Antibody Fv design against peptidyl-prolyl cis-trans isomerase C

The target was peptidyl-prolyl cis-trans isomerase C, an enzyme that interconverts cis and trans peptide bonds preceding proline. Its site spanned several loops and neighbouring parts of helices and strands.

Target sequence: MALASARHILVSSEESCLDIKQQIEAGTDFADLAKKHSSCPSGAQGGALGEFGPGMMVPEFDAVVFSADVGSVQGPVKTQFGYHLLEVTSRQD

Starting Fv: VH: EVQLVESGGGLIQPGGSLRLSCAASGFTVSKSLMSWVRQAPGKGLEWVSVIDPFGLIAYADSVKGRFTISRDNSKNTLYLQMSSLRAEDTAVYYCARSTRYRLAYWGQGTMVTVSS VL: DIQMTQSPFTLSASVGDRVTITCRASQSISNFLNWYQQKPGKAPKLLIYATDKLESGVPSRFSGSESGTDFTLTISSLQPEDFATYYCQQQLHGPYTFGQGTKVEIK

The two are predicted to dock like this:
């Protein structure tokens, strides 16, 4: 049974999401950008989502969380909530 | 064993308010992706709102600003607070639980009629 | 938003007929396509998920397939209990939209 932890940043537009991703790639702290920009309550904790298993999230998240490398920032991921940047912070097989 | 039971529907005048409830058993509402889906008489299914385990919420454009989804974890119950109701909101409202990317569990629905 | 277009809106058939219902997505949705059955006065019931996987307890006469963005529900030999309305739904990109429905009626 696989378990994973992740963090994310939720914004309303793809353009904003890409801009934030470029800032992360340029060295700006993910957690600081989550606190500044994310419209999800998790933004106050740097975007942390806690631990979860497959099928507990929306399908767009599971496709990323259970296949991407730990520490790799993924996105934009479009969901019914908006546009997300996602990073897997841990994963157990 | 999984059950979803909607209640709170009824006849209301335009501009009025209603709160729908969905009592759940056999699973934990706060750990599930929960949706409201409605169906106007003689029409197809229309997604209305969703709340996920992380507290993320989304609404269909047709109800944004008028409807509020919420849950009470101590009662294992999902809610839909509807306000500023319009005739086009007339529908059967279903509560549904997602399991592995599909709406596998549905309640029986509760009818909301908005009429002068 | 992704639009799901079902055809036909209404289909008349006899018991024993092979029935085919088509659903077209306005853009690629991979295999994230579900089919639901709804009888009058009842809630929808999940039949097929992930394009071609049968939900537990669903008879094997139901099957699903895809070609690009066209998805097909097939009932190989229609039974009296299969007269109902069928809906497709995409679940790749939010909002997770439904098709308009196909009513299967007795000929």
């Amino acid at each position: 049974m696989a378990l994973a932890s992740a963090r994310h940043i939720l914004v309303s537009s793809e353009e904003s999401c890409l801009d934030i991703k470029q800032q992360i790639e340029a060295g700006t702290d993910f957690a600081d950008l989550a606190k500044k920009h994310s419209s999800c309550p998790s933004g106050a904790q740097g975007g942390a989502l806690g631990e979860f298993g497959p099928g507990m999230m929306v399908p767009e998240f599971d496709a990323v969380v259970f296949s991407a490398d730990v520490g790799s920032v993924q996105g934009p991921v479009k969901t019914q909530f908006g546009y997300h940047l996602l990073e897997v912070t841990s994963r157990q097989d | 064993e999984v059950q979803l039971v909607e209640s709170g529907g009824g006849l209301i005048q335009p501009g009025g308010s209603l709160r729908l409830s969905c009592a759940a058993s056999g699973f934990t509402v706060s750990k599930s992706l929960m949706s409201w889906v409605r169906q106007a008489p003689g029409k197809g299914l229309e997604w209305v709102s969703v709340i996920d385990p992380f507290g993320l919420i989304a609404y269909a454009d047709s109800v944004k600003g008028r409807f509020t989804i919420s849950r009470d974890n101590s009662k294992n119950t999902l809610y839909l607070q509807m306000s500023s109701l319009r005739a086009e909101d007339t529908a059967v409202y279903y509560c549904a639980r997602s399991t592995r990317y599909r709406l596998a569990y549905w309640g029986q629905g509760t009818m909301v009629t908005v009429s002068s | 938003d992704i639009q799901m277009t079902q055809s036909p809106f209404t289909l008349s058939a006899s018991v024993g007929d092979r029935v085919t219902i088509t659903c077209r997505a306005s853009q690629s949705i991979s295999n994230f396509l579900n089919w639901y059955q709804q009888k009058p006065g009842k809630a929808p019931k999940l039949l097929i998920y992930a394009t071609d996987k049968l939900e537990s307890g669903v008879p094997s006469r139901f099957s699903g397939s895809e070609s690009g963005t066209d998805f097909t529900l097939t009932i190989s030999s229609l039974q009296p209990e299969d007269f109902a309305t069928y809906y497709c739904q995409q679940q790749l990109h939010g909002p997770y939209t439904f098709g308009q429905g196909t009513k299967v009626e007795i000929k």

All structures and binding effects described here came from computation rather than measurement. Numbering runs sequentially along each chain. Antibody residues are marked VH or VL, and unmarked residues belong to the target. Each step was compared with the parent sequence, the best design up to that point.

Step 1. Compared with the starting Fv, the design carrying VL tyrosine 96 to leucine, in CDR-L3, showed a gain in predicted affinity. The starting Fv had no reliably modelled binding position, whereas the mutant did. The leucine made no lasting contact with the target, so the benefit was probably indirect. The mutation was carried forward.

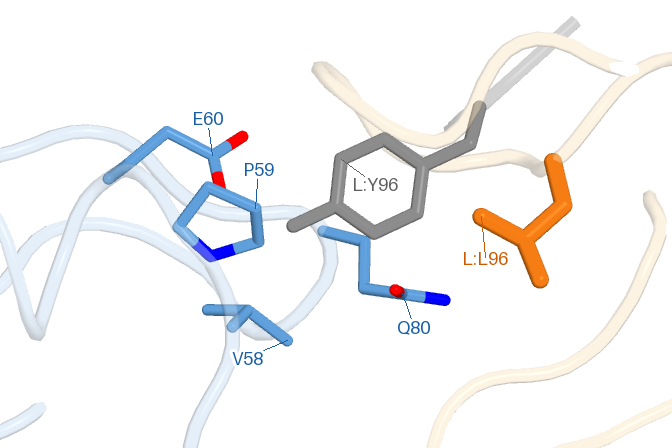
VL tyrosine 96 to leucine near Val58, Pro59, Glu60 and Gln80, with the old side chain gray, the new one orange and the target's residues blue. Throughout, dashed lines are the polar contacts of just the one model drawn; only those that persist from model to model count as bonds in the text.

Step 2. With VH phenylalanine 54 to serine, in CDR-H2, predicted affinity was neither clearly raised nor lowered. The ring had rested against hydrophobic Leu49, Phe52, Met57 and Phe61, while serine only grazed Cys40, Pro41 and Leu49. The contacts did not explain why losing so much packing cost so little. The parent sequence stayed.

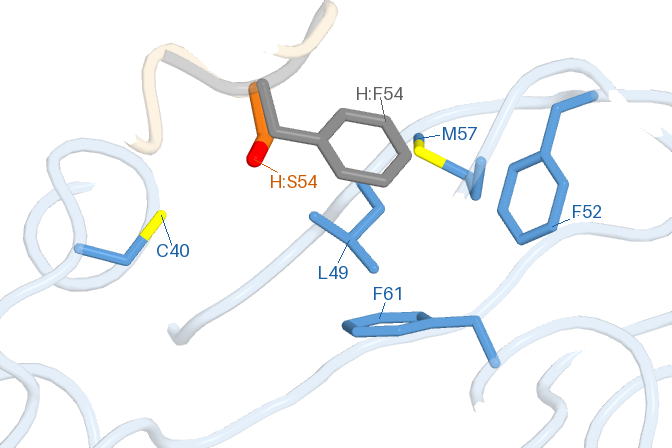
VH phenylalanine 54 to serine, with Cys40, Leu49, Phe52, Met57 and Phe61.

Step 3. On mutation of VL leucine 92 to glutamine, in CDR-L3, modelled binding was essentially unaffected. Either side chain merely brushed Pro59 and Glu60, suggesting that polarity mattered little at this edge of the interface. Leucine was kept.

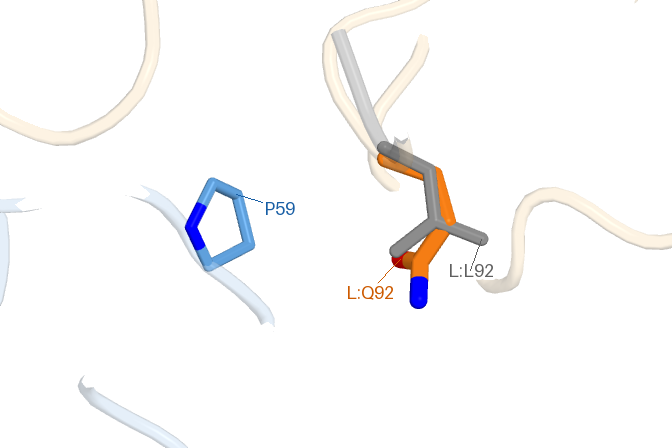
VL leucine 92 to glutamine beside Pro59.

Step 4. Introducing VH tyrosine 101 to arginine, in CDR-H3, greatly loosened the predicted grip on the target. Tyrosine had lain against Gly55 and Pro59 and formed hydrogen bonds with the Gly55 backbone and Asp62. The mutant could not be placed with confidence and was dropped. Although arginine can pair with aspartate, it apparently could not replace a rigid ring with a well-placed hydroxyl.

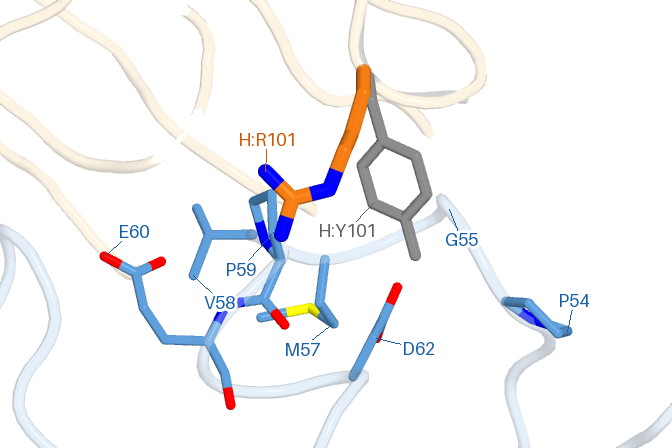
VH tyrosine 101 to arginine, overlaid on the parent's pose, with Gly55, Pro59 and Asp62.

Step 5. The Fv was altered by VH isoleucine 57 to leucine, in CDR-H2, and its computed grip remained about as it was. Both isomers made only glancing contact with Phe81, so the shifted branch point probably had little to act on. The parent sequence was retained.

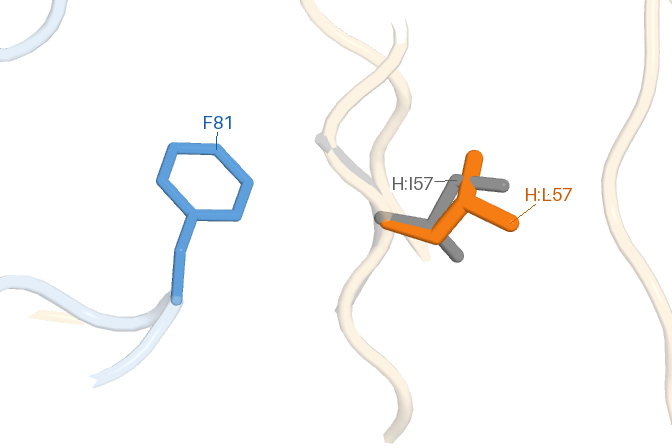
VH isoleucine 57 to leucine beside Phe81.

Step 6. VH glycine 55 to glutamate, in CDR-H2, had no appreciable effect on predicted binding. Glycine had made no persistent contact, and glutamate just reached Pro41. Nearby, VH Phe54 lost its packing on Phe61 and VH Leu56 its packing on Leu10, without evident cost. Glycine stayed.

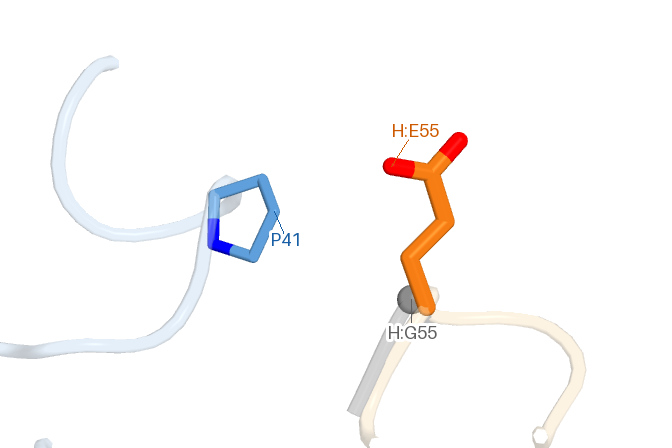
VH glycine 55 to glutamate near Pro41.

Step 7. Relative to the parent sequence, the design with VH leucine 33 to glutamine, in CDR-H1, gained predicted affinity. Leucine had packed against Met57 and Val58, which glutamine touched only lightly. Elsewhere, VH Pro53 settled against Met56, VH Leu56 against Met57 and VL Leu92 against Pro59, while VH Phe54 left Phe61. The gain may have come from this reseating of the surrounding loops. The mutant became the parent sequence.

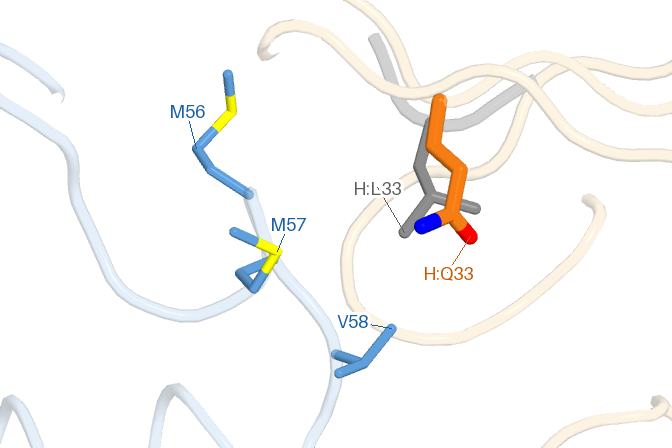
VH leucine 33 to glutamine, with Met56, Met57 and Val58.

Step 8. When VH phenylalanine 54 to serine was tried on this new parent, predicted affinity was sharply lowered. The ring had covered Leu49, Phe52 and Met57, and without it no dependable binding position emerged. Given the neutral result in step 2, the interface seemed to have come to rely on this hydrophobic packing once VH Gln33 was present. Phenylalanine was kept.

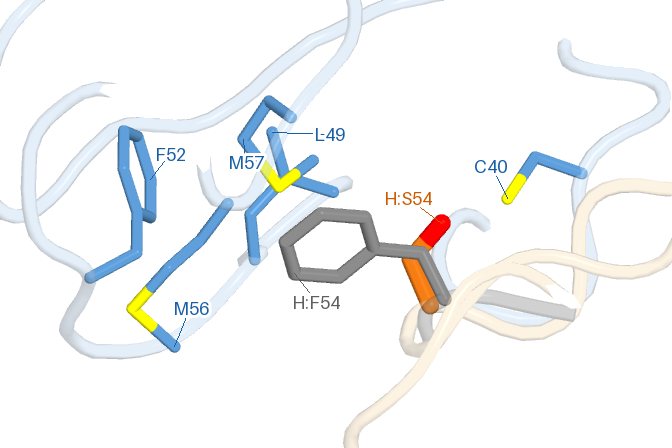
VH phenylalanine 54 to serine, with Leu49, Phe52, Met56 and Met57.

Step 9. With VH aspartate 52 to leucine, in CDR-H2, modelled binding improved. Aspartate had scarcely reached Met57 and Phe81, whereas leucine packed against both, although VH Leu56 lost its hold on Met57. Replacing a charge with a hydrocarbon side chain plausibly suited these nonpolar neighbours. The mutation was carried forward.

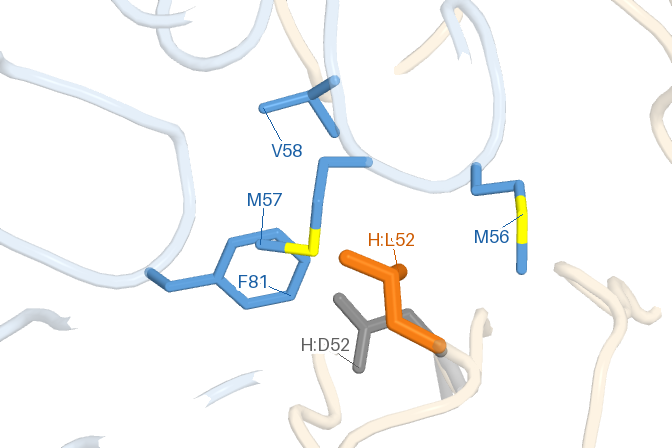
VH aspartate 52 to leucine, with Met56, Met57, Val58 and Phe81.

Step 10. Grafting VH threonine 99 to valine (CDR-H3), VL serine 30 to glycine (CDR-L1) and VL leucine 92 to glycine (CDR-L3) together onto the parent sequence tightened its predicted grip. VH 99 and VL 30 had no stable target contact before or after, and VL 92 still only skimmed Pro59 and Glu60. New packing appeared between VH Phe54 and Met56, VH Leu56 and Met57, and VH Arg100 and Pro54. VH Val50 stopped packing on Phe81, as did VL His93 on Glu60. The effect looked indirect and could not be assigned to any one mutation. All three were kept.

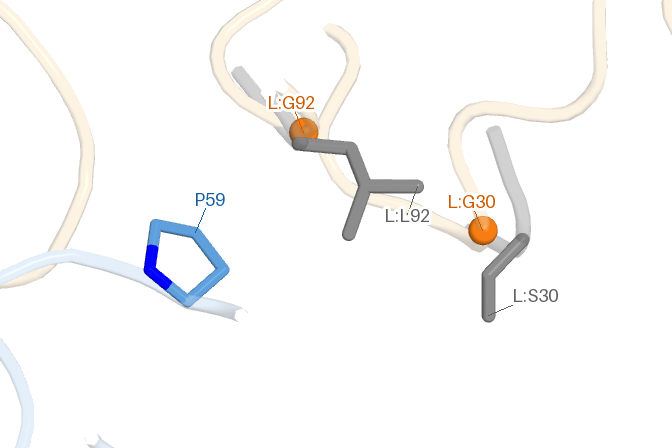
VL leucine 92 to glycine and VL serine 30 to glycine, shown with Pro59.

Step 11. The Fv was altered by VH tyrosine 101 to aspartate, and its predicted grip was greatly loosened. Tyrosine had packed along Pro54, Gly55, Pro59 and Asp62, still hydrogen bonding to the Gly55 backbone and Asp62. The mutant had no trustworthy placement and was discarded. Aspartate lacked the ring and hydroxyl, and its charge may also have repelled Asp62.

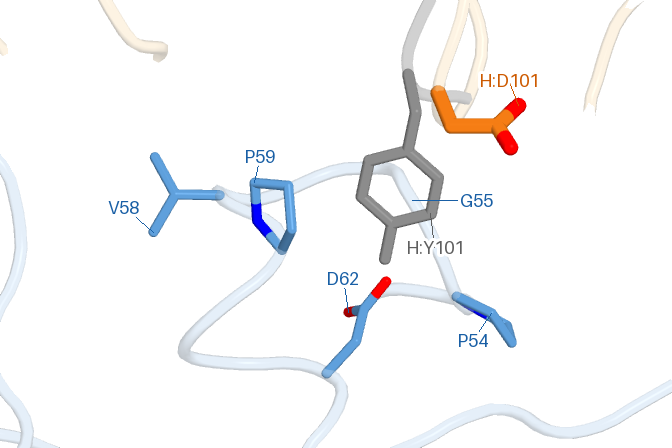
VH tyrosine 101 to aspartate, with Pro54, Gly55, Pro59 and Asp62.

Step 12. VH leucine 52 to tryptophan severely weakened predicted binding. Leucine had fitted against Met57 and Phe81, but the tryptophan complex could not be modelled confidently. Taken with step 9, this suggested a nonpolar space too small for an indole ring. Leucine stayed.

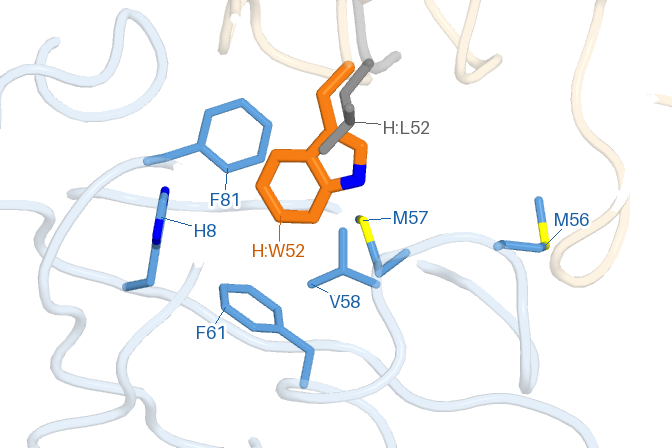
VH leucine 52 to tryptophan, with His8, Met57, Phe61 and Phe81.

Step 13. Against the parent sequence, the design carrying VL glycine 94 to arginine, in CDR-L3, showed a large loss of predicted affinity. Glycine had sat lightly against Glu60 and Gln80. Arginine packed on Gln80, but the hydrogen bond from VL His93 to Glu60 disappeared, as did the packing of VH Tyr101 on Pro54. The long side chain may have displaced more useful contacts, and it was not kept.

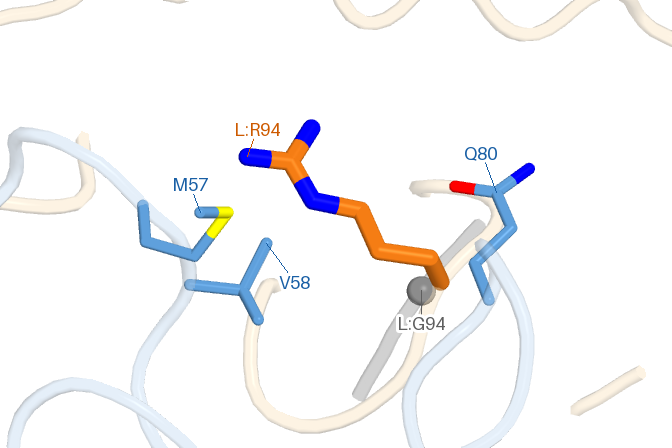
VL glycine 94 to arginine, with Met57, Val58 and Gln80.

Step 14. With VH tyrosine 101 to valine, computed affinity was greatly lowered. Valine only grazed Gly55, giving up the tyrosine's packing and hydrogen bonds. VH Gln33 also lost a hydrogen bond to the Met57 backbone, VH Leu52 came off Met57 and VH Phe54 off Phe52, though VH Val50 regained Phe81. These wider losses suggested that the tyrosine helped seat the whole Fv. The parent sequence stayed.

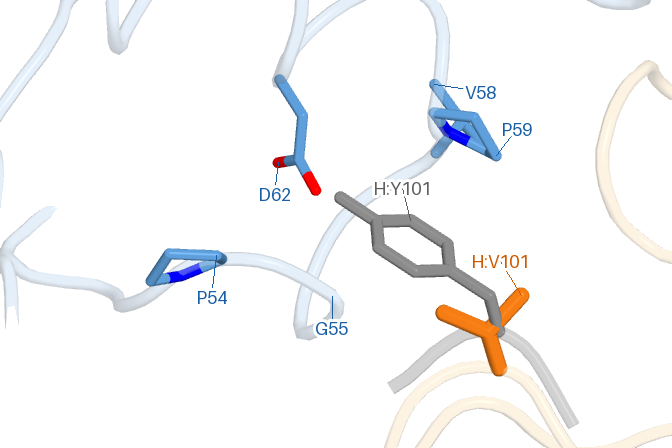
VH tyrosine 101 to valine, with Pro54, Gly55, Pro59 and Asp62.

Step 15. On combining VH leucine 56 to methionine (CDR-H2), VH tyrosine 101 to aspartate and VL glycine 94 to alanine, predicted binding suffered badly. In the parent, VH Leu56 had nestled among Leu10, Cys40, Met57 and Phe81, but the mutant had no reliable binding position. The aspartate alone had been similarly damaging in step 11, so the methionine and alanine could not be judged. None was retained.

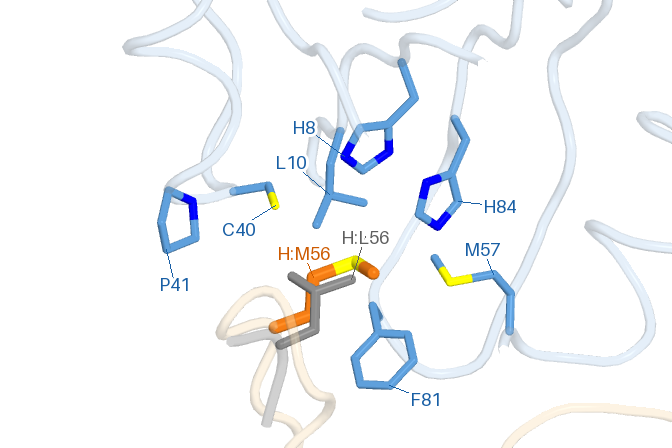
VH leucine 56 to methionine, with Leu10, Cys40, Met57 and Phe81.

Step 16. Placing VH arginine 100 to tryptophan, in CDR-H3, on the parent sequence loosened its modelled grip. Both side chains packed on Pro54, but in the mutant the adjacent VH Tyr101 no longer did. The bulky ring may have crowded its neighbour. Arginine was kept.

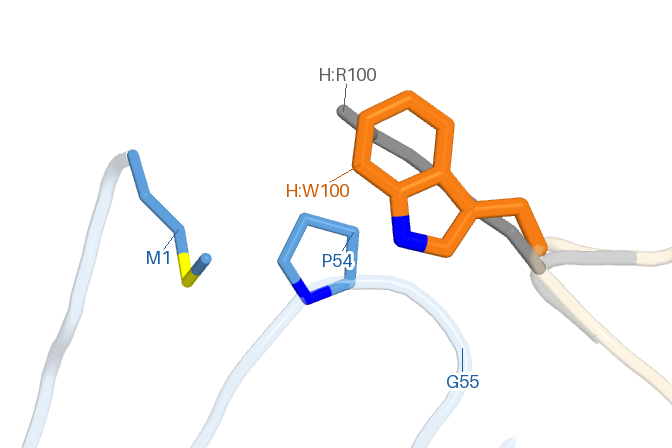
VH arginine 100 to tryptophan, with Met1, Pro54 and Gly55.

Step 17. The Fv was altered by VH tyrosine 101 to phenylalanine, and its predicted grip was much weakened. The ring still packed, now on Gly55, Val58, Pro59 and Asp62, but the hydrogen bonds to Gly55 and Asp62 were gone. VH Leu52 lost Met57, VH Phe54 lost Met56 and VH Leu56 lost Leu10, while VH Val50 gained Phe81. Since only the hydroxyl had been removed, it appeared to be what held the ring in register. Tyrosine stayed.

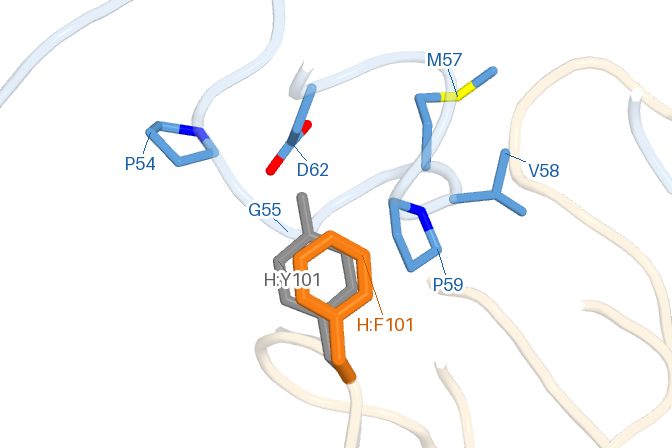
VH tyrosine 101 to phenylalanine, with Gly55, Val58, Pro59 and Asp62.

The best design was that of step 10, which had a confidently modelled interface and far better predicted binding than the starting Fv. It carried VH Gln33, Leu52 and Val99, and VL Gly30, Gly92 and Leu96.

Final Fv: VH: EVQLVESGGGLIQPGGSLRLSCAASGFTVSKSQMSWVRQAPGKGLEWVSVILPFGLIAYADSVKGRFTISRDNSKNTLYLQMSSLRAEDTAVYYCARSVRYRLAYWGQGTMVTVSS VL: DIQMTQSPFTLSASVGDRVTITCRASQSIGNFLNWYQQKPGKAPKLLIYATDKLESGVPSRFSGSESGTDFTLTISSLQPEDFATYYCQQQGHGPLTFGQGTKVEIK

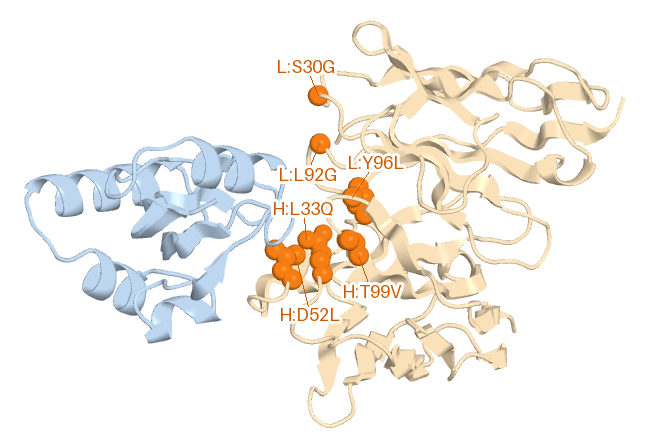
The whole final complex, with the target pale blue, the Fv pale orange and side chains that differ from the start as orange spheres.

The predictions favored an interface built on CDR-H3 and CDR-H2. VH 101 needed tyrosine, with its ring along Pro54, Gly55 and Pro59 and hydrogen bonds to the Gly55 backbone and Asp62. CDR-H2 supplied hydrophobic cover: an aromatic VH Phe54 over Leu49, Phe52, Met56 and Met57, a medium-sized VH Leu52 against Met57 and Phe81, and VH Leu56 reaching Leu10 and Cys40 as well. VH Ala58 lay against Gln80 and Phe81. Around this core, VH Gln33 hydrogen bonded to the Met57 backbone and VL His93 to Glu60, while VH Arg100 packed on Pro54 and VL Phe32 on Pro59. Leucine was preferred to tyrosine at VL 96, despite making no lasting contact.

The models disfavored every replacement tried at VH 101, even phenylalanine, along with aspartate at VH 52 and, once VH Gln33 was present, serine at VH 54. They also argued against added bulk in the form of tryptophan at VH 52 or VH 100, or arginine at VL 94.